# Nanobody mutations against a GIY-YIG domain-containing protein

The target was a GIY-YIG domain-containing protein: MQKEYSVYMMTNERNTVIYTGVTNDLERRVYEHKQKITKGFTRRYNICKLIYTEYFSDINEAIAREKQIKAGSRKNKEQLIRDFNPKWKDLSDAL

The starting nanobody, numbered sequentially along its chain, was: AVQLQASGGGFVQPGGSLRLSCAASGFIKSILAMGWFRQAPGKEREFVSAINRIAGSTYYADSVKGRFTISRDNSKNTVYLQMNSLRAEDTATYYCAAIRTNAIRDRGAYSYWGQGTQVTVSS

Structure prediction before any mutation:
């Protein structure tokens, strides 16, 4: 299989900030985001939960989907999350 | 690539029950959800049910809610469709399918399909 690409959303502990990204290695990217929570900055940069993902084999489709999601409202992102992961669980352990 | 093997179809009286199974093999980490579609002769293949591999969320067509239950066994990469209170209109070929994106109800978005298994509810 060709490289696998993921479009994903992550959030902080209180679910108040949603980050959207695209990657060719979701497990590594999630780890990298979690490691950016450093001593002294933990609360301000608390992007720590993987709450949404989609997979693509074509990088152009993944980029287009990422742009579509980023352009959408907070409400639109929340609807995707509610349909996919209504409890807003951290999905990183299920990867 | 992902291979899907469906089983469990058969003949049953109205009001009866059947349980379908779909085992996935291959590169299953690329799959967001697995589920079932069905097709009666002369009809379009329609969504029945799906379950998210990662989050465990379940989805049902309105026509089967309360009668069908989808579940999974992560250790076997297998999903099950328990079909209760079966009706004549449930007669169809049932197809297991897997999707990589969140377009769960969109038949055209599913990347992998298993062989059909026949379910016949005879009156």
């Amino acid at each position: 299989m060709q490289k696998e690409y993921s479009v994903y959303m992550m959030t902080n502990e209180r679910n108040t900030v949603i980050y959207t990204g695209v990657t060719n290695d979701l497990e590594r990217r999630v780890y990298e985001h979690k490691q950016k929570i450093t001593k002294g900055f933990t609360r301000r940069y608390n992007i720590c939960k993987l709450i949404y993902t989609e997979y693509f084999s074509d990088i152009n489709e993944a980029i287009a989907r990422e742009k579509q999601i980023k352009a959408g409202s907070r409400k639109n992102k929340e609807q995707l999350i509610r349909d996919f992961n209504p409890k807003w669980k951290d999905l990183s352990d299920a990867l | 690539a992902v291979q899907l093997q469906a089983s469990g179809g058969g003949f049953v009286q109205p009001g009866g029950s059947l349980r379908l199974s779909c085992a996935a093999s291959g590169f299953i980490k690329s799959i967001l959800a697995m589920g079932w579609f069905r097709q009666a002769p002369g009809k379009e293949r329609e969504f029945v049910s799906a379950i998210n591999r990662i989050a465990g969320s379940t989805y049902y067509a309105d026509s089967v809610k309360g009668r069908f239950t989808i579940s999974r066994d992560n250790s076997k990469n297998t999903v099950y469709l328990q079909m209760n209170s079966l009706r004549a209109e449930d007669t169809a070929t049932y197809y297991c399918a897997a999707i990589r994106t969140n377009a769960i109800r969109d038949r055209g978005a599913y990347s992998y399909w298993g062989q059909g298994t026949q379910v016949t509810v005879s009156s």

Every structure and binding outcome here was predicted by computation, and none was measured in an experiment.

1. S57T changed a serine in the nanobody's CDR2 loop that hydrogen-bonded to the backbone of target F84. Per the model, it probably enhanced recognition of the target greatly, and this mutant became the parent. Threonine kept the bond and also rested against target P86, while nanobody N52 gained its own bond to the F84 backbone. The added methyl group likely supplied packing without sacrificing the hydroxyl.

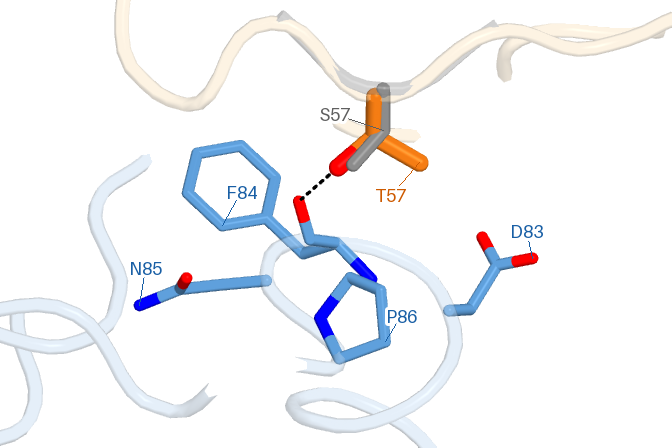
S57T beside target D83, F84, N85 and P86, with the old side chain in gray, the new one in orange and target residues in blue. Dashes in these pictures mark polar contacts in a single prediction; the text counts only contacts that most of the models share.

2. Let's talk about R53K, at a CDR2 arginine that only grazed target Y55 and A94. Predicted binding hardly changed, and the parent stayed. Lysine found no lasting contact, and nanobody I54 came away from target Y55. The arginine's light touch seemed to offer little that mattered in this parent.

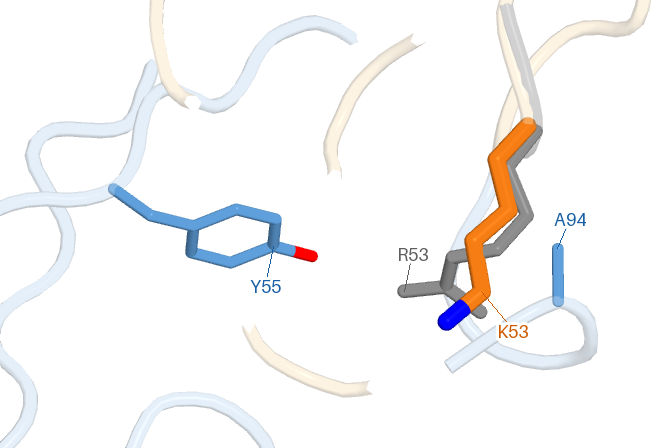
R53K with target Y55 and A94.

3. N52S shortened a CDR2 asparagine that both lay against target F84 and hydrogen-bonded to its backbone. Under this variant, interaction with the target was predicted to be strongly disfavoured, so it was dropped. Serine lost the bond and merely brushed F84, while nanobody I54 shifted from target Y55 to A94. Although serine can form hydrogen bonds, it was probably too short to reach here.

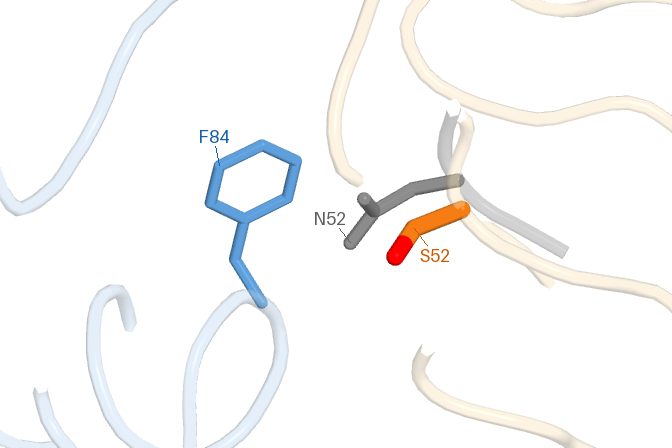
N52S with target F84.

4. F27W enlarged a CDR1 ring that leaned on target Q2. When it was applied, modelled binding persisted essentially unchanged, and the parent was kept. Tryptophan touched target E4 as well as Q2. Covering more of these polar residues near the target's N-terminus apparently earned little.

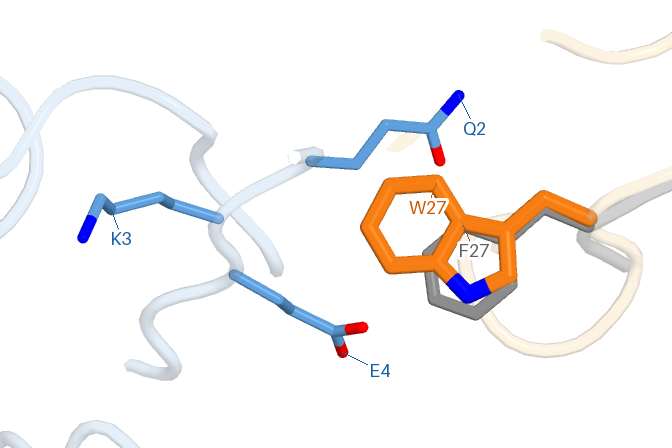
F27W with target Q2, K3 and E4.

5. F27V replaced the same ring, the partner of target Q2, with a small branched side chain. By the prediction it was likely a wash, and phenylalanine remained. Valine made no stable contact with the target, which suggested that the contact with Q2 was dispensable.

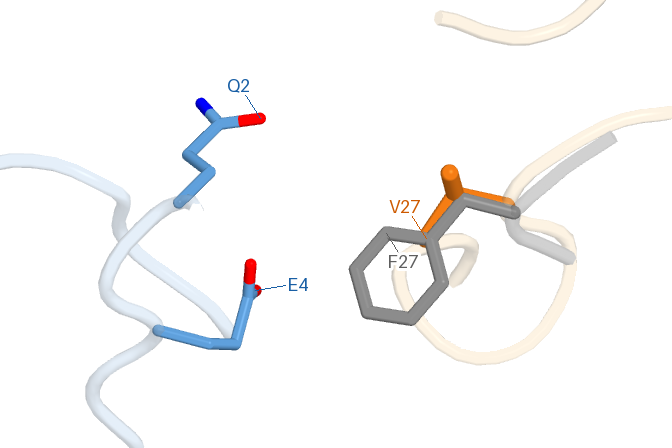
F27V with target Q2 and E4.

6. T57N put an amide in place of the CDR2 threonine that bonded to the target's F84 backbone and touched P86. Per the model, it probably impaired recognition severely, and it was not kept. Asparagine still met P86 but bonded to the backbone of target D83 instead. New contacts from nanobody A1, I54 and R100 to target Q2, A94 and S57, respectively, did not compensate. Which backbone group received the bond seemed to matter.

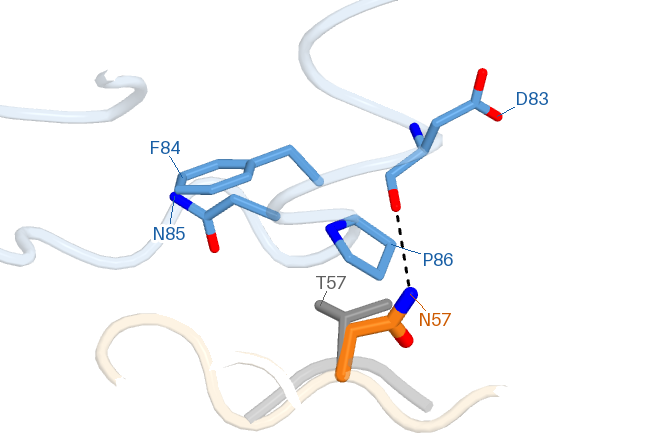
T57N with target D83, F84, N85 and P86.

7. Next came K29N, at a CDR1 lysine that formed a salt bridge with target E27. It hurt predicted binding, so the parent stood. Asparagine lost the bridge and only skimmed target Y55. A shorter, neutral side chain presumably could not replace the attraction between lysine's positive charge and the glutamate.

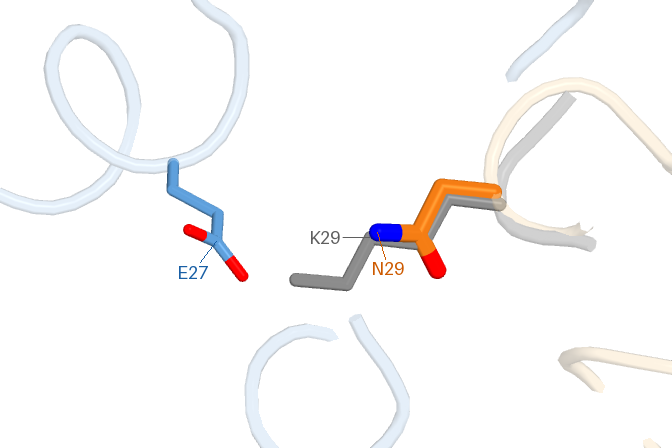
K29N with target E27.

8. T57F placed an aromatic ring where the CDR2 threonine met target P86 and bonded to the F84 backbone. Under this variant, the computed interaction was heavily disfavoured, and threonine stayed. The model could not place the nanobody on the target reliably, leaving no contacts to interpret. Phenylalanine lacks a hydroxyl and may also have been too bulky beside this stretch of backbone.

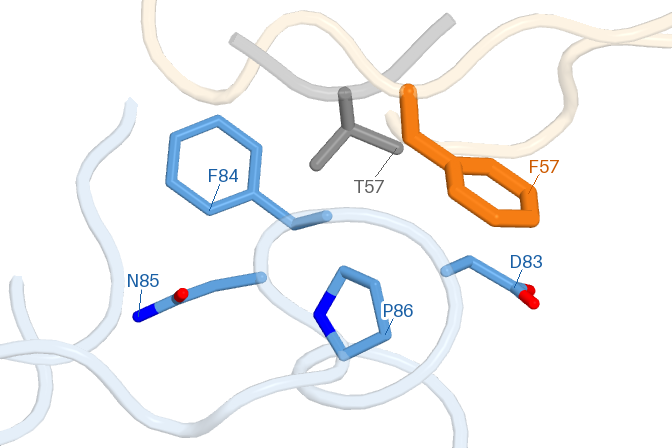
T57F with target D83, F84, N85 and P86.

9. F27N exchanged the CDR1 ring lying against target Q2 for a small polar group. With this mutation applied, predicted binding held about level, and the parent was unchanged. Asparagine made only glancing contact with target Q2 and E4. Aromatic, aliphatic and polar residues had now fared alike, so position 27 probably contributed little.

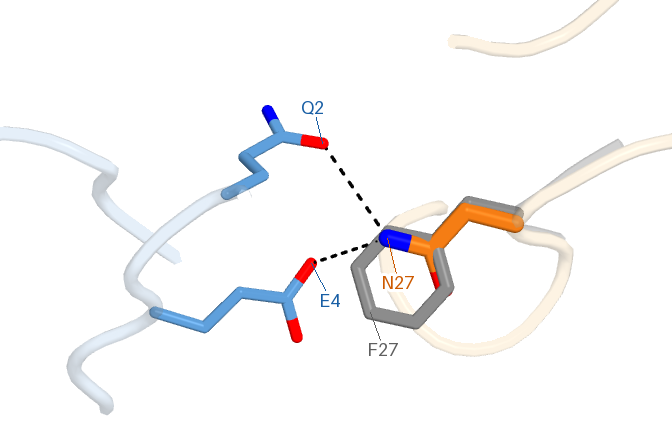
F27N with target Q2 and E4.

10. I54T put a smaller, more polar residue at the CDR2 isoleucine that touched target Y55 and L91. It was likely a wash in the model, and it was not adopted. Threonine held on to L91 and traded Y55 for target A94. Nanobody R53 gained a hydrogen bond to the A94 backbone and nanobody K29 reached target L95, but nanobody L32 lost target T53. The gains and losses may have cancelled.

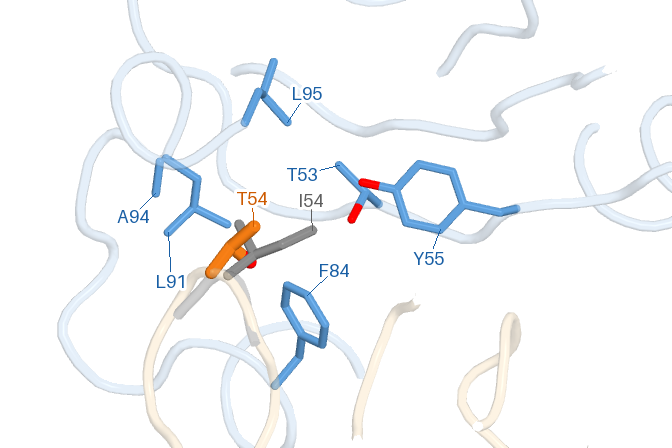
I54T with target T53, Y55, F84, L91, A94 and L95.

11. L32G removed a CDR1 side chain nestled among target T53, Y55 and F84. Per the model, it probably impaired recognition, and leucine was retained. Glycine had no consistent contact, and the changes spread: nanobody K29 lost its salt bridge, and nanobody R100 lost its backbone bond to target Y55. Nanobody N102 shifted from target E54 to T53 and F84, and nanobody I54 picked up target A94. Leucine seemed to fill a hydrophobic space and keep the surrounding loops aligned.

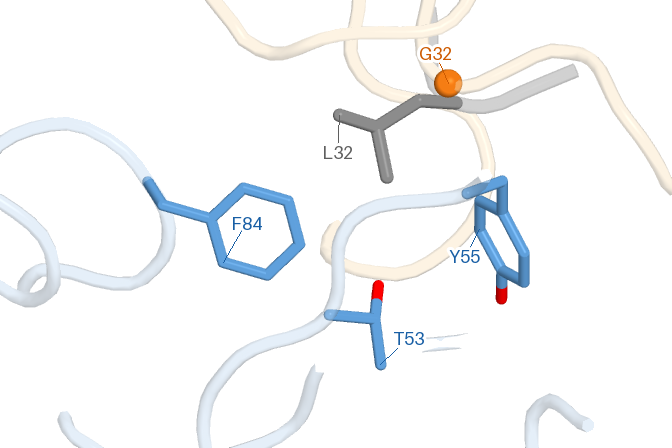
L32G with target T53, Y55 and F84.

12. Consider I54L, which moved the branch point of the CDR2 side chain resting on target Y55 and L91. It helped predicted binding, and this mutant became the parent. Leucine left Y55 and settled against target L91, A94 and L95, while nanobody R53 bonded to the A94 backbone. I54T had produced that bond and the A94 contact without a net benefit, so leucine's hydrophobic reach to L95 was the more plausible explanation.

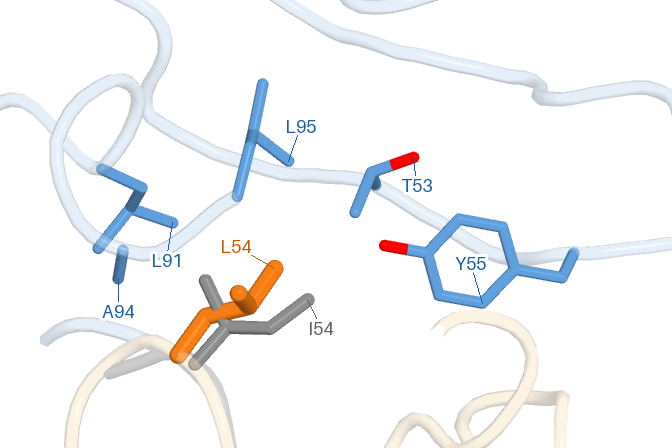
I54L with target T53, Y55, L91, A94 and L95.

13. R100H altered a CDR3 arginine that lay along target Y55 and S57 and paired with Y55 through a backbone-to-backbone hydrogen bond. Under this variant, interaction was predicted to be sharply disfavoured, and arginine stayed. Histidine preserved both interactions with Y55 but missed S57, and nanobody R53 lost its bond to target A94. Those modest changes did not fully explain so large a drop. Arginine's length, or its positive charge near an acidic part of the target, may have mattered.

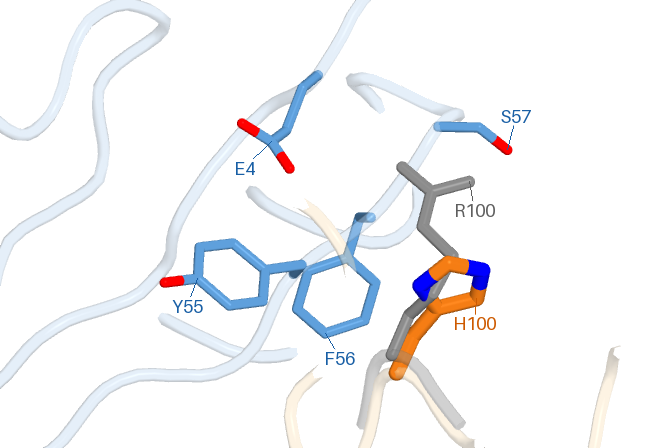
R100H with target E4, Y55, F56 and S57.

14. A55Q lengthened a CDR2 alanine that sat against target N85 and hydrogen-bonded through its own backbone to target K89. When it was applied, modelled binding weakened greatly, and the mutant was set aside. Glutamine touched target N85, K89 and L91, but the bond to K89 disappeared. Nanobody R53 also lost its bond to target A94, while nanobody A1 gained one to target Q2. The longer side chain probably nudged CDR2 out of its close fit.

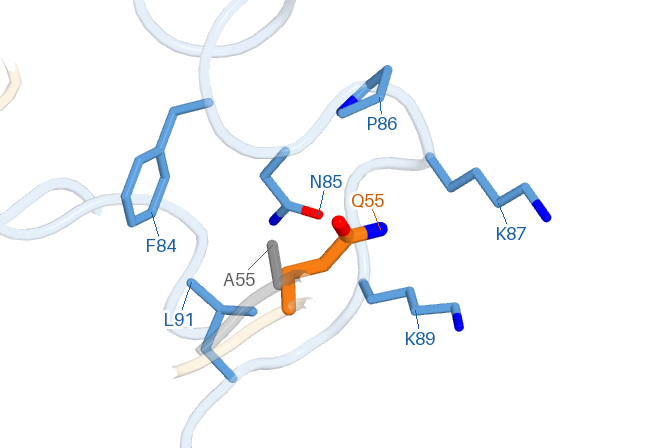
A55Q among target N85, K89, L91 and their neighbours.

15. A55Y put a large ring on that same alanine, which adjoined target N85 and made the backbone bond to K89. The prediction marked it as a likely major setback, and alanine remained. Tyrosine spread across target N85, P86, K89 and L91, and nanobody R100 reached target F56. However, the bonds to target K89 and A94 were lost, and nanobody T57 came off P86. As with glutamine, extra bulk seemed to gain contact at the cost of the loop's position.

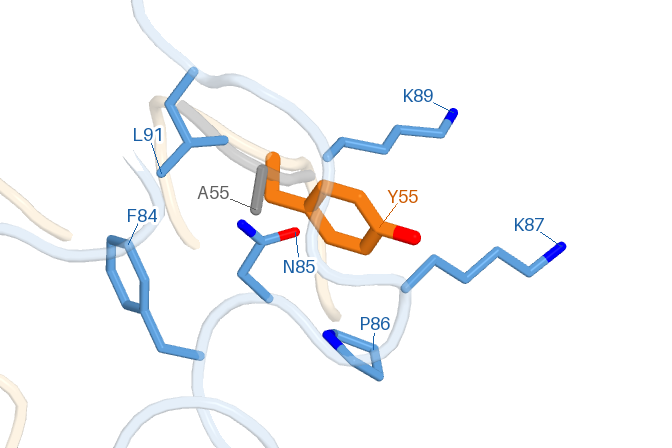
A55Y among target N85, P86, K89, L91 and their neighbours.

16. T57N was tried again, now in the parent carrying L54, where threonine still touched target P86 and bonded to the F84 backbone. Per the model, it probably impaired recognition, and the parent was kept. Asparagine again stayed on P86 and redirected its bond to the backbone of target D83. The penalty was plain, though milder than before, and the repeat supported a preference for the F84 bond.

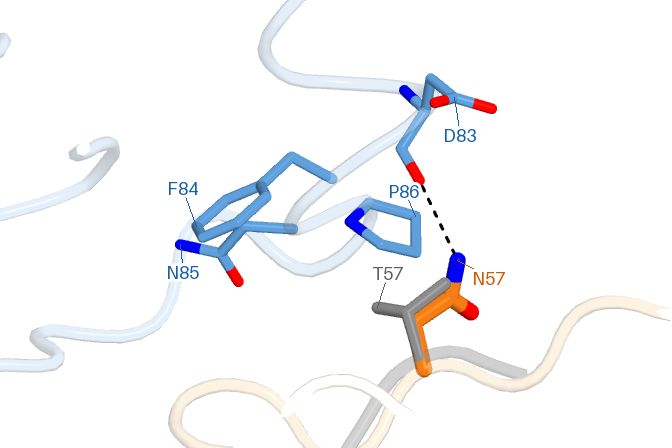
T57N in the L54 parent, with target D83, F84, N85 and P86.

17. Now take L32H, which put a polar ring where the CDR1 leucine met target T53, Y55 and F84. It hurt predicted binding badly and was not carried forward. Histidine retained only F84, although nanobody L54 picked up T53. Nanobody R100 lost its backbone pairing with target Y55, nanobody T101 left target F56, and nanobody R53 lost its bond to target A94. Like glycine, histidine seemed unable to fill this hydrophobic space in a way that kept CDR3 seated.

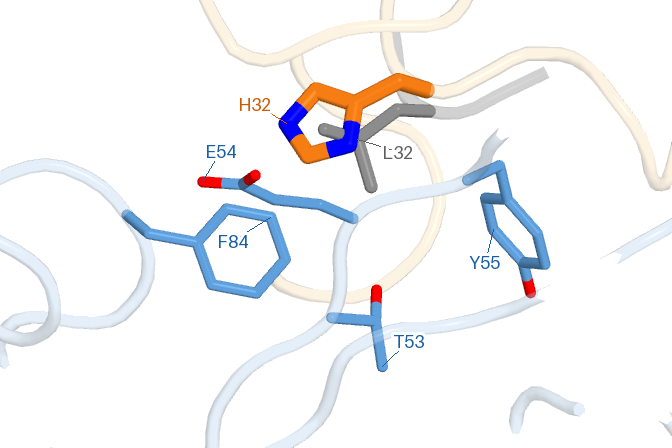
L32H with target T53, E54, Y55 and F84.

18. T101I swapped a CDR3 threonine lying against target F56 for a larger, nonpolar residue. Under this variant, interaction with the target was predicted to be favoured, and it became the parent. Isoleucine contacted target E54 as well as F56. The backbones of nanobody N102 and A1 gained bonds to target E54 and Q2, respectively, while nanobody R53 lost its bond to target A94, which was apparently not essential. Fuller hydrophobic contact probably settled CDR3 against the target's strand.

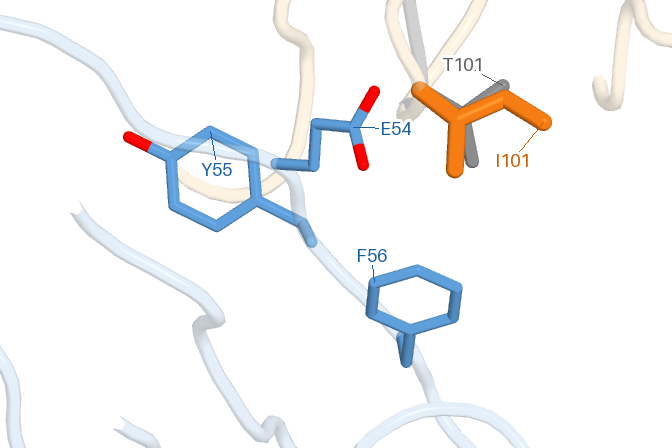
T101I with target E54, Y55 and F56.

The best design overall combined S57T, I54L and T101I. It was predicted to bind far better than the start, with a confidently modelled interface, and its sequence was: AVQLQASGGGFVQPGGSLRLSCAASGFIKSILAMGWFRQAPGKEREFVSAINRLAGTTYYADSVKGRFTISRDNSKNTVYLQMNSLRAEDTATYYCAAIRINAIRDRGAYSYWGQGTQVTVSS

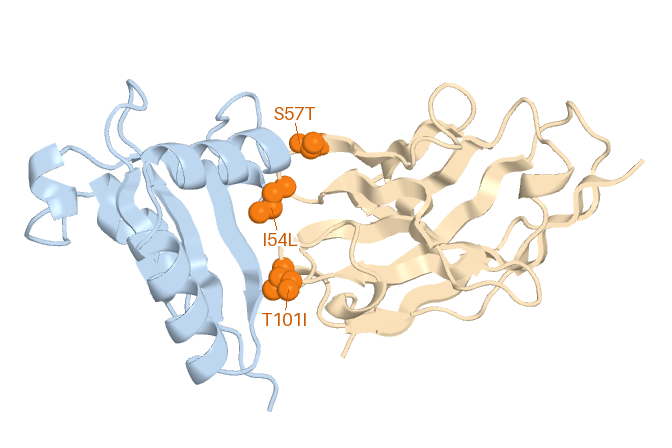
The whole final complex, with the target in pale blue, the nanobody in pale orange and the side chains changed by I54L, S57T and T101I as orange spheres.

The predictions favoured a binder that engaged two neighbouring parts of this target. One was the strand from Y52 to F56. There the preferred CDR3 had a long arginine at 100, paired by its backbone with target Y55, a hydrophobic isoleucine at 101 against target E54 and F56, and N102 bonding to target Y52 and E54. CDR1 did best with leucine at 32, among target T53, Y55 and F84, and a positively charged lysine at 29 facing target E27.

The other part ran from target D83 to L95 and was met by CDR2. The favoured residues were asparagine at 52 and threonine at 57, both bonding to the backbone of target F84, leucine at 54 against target L91, A94 and L95, and a small alanine at 55. Nanobody Y59 bonded to the backbone of target D83, though like N102 it was never varied.

The model tolerated varied side chains at nanobody position 27 and lysine at 53. It argued against bulk at 55, asparagine or phenylalanine at 57, a shorter residue at 52, glycine or histidine at 32, histidine at 100 and loss of the charge at 29. Overall, it favoured modest gains in hydrophobic fit that preserved the hydrogen bonds to target Y55, F84 and K89.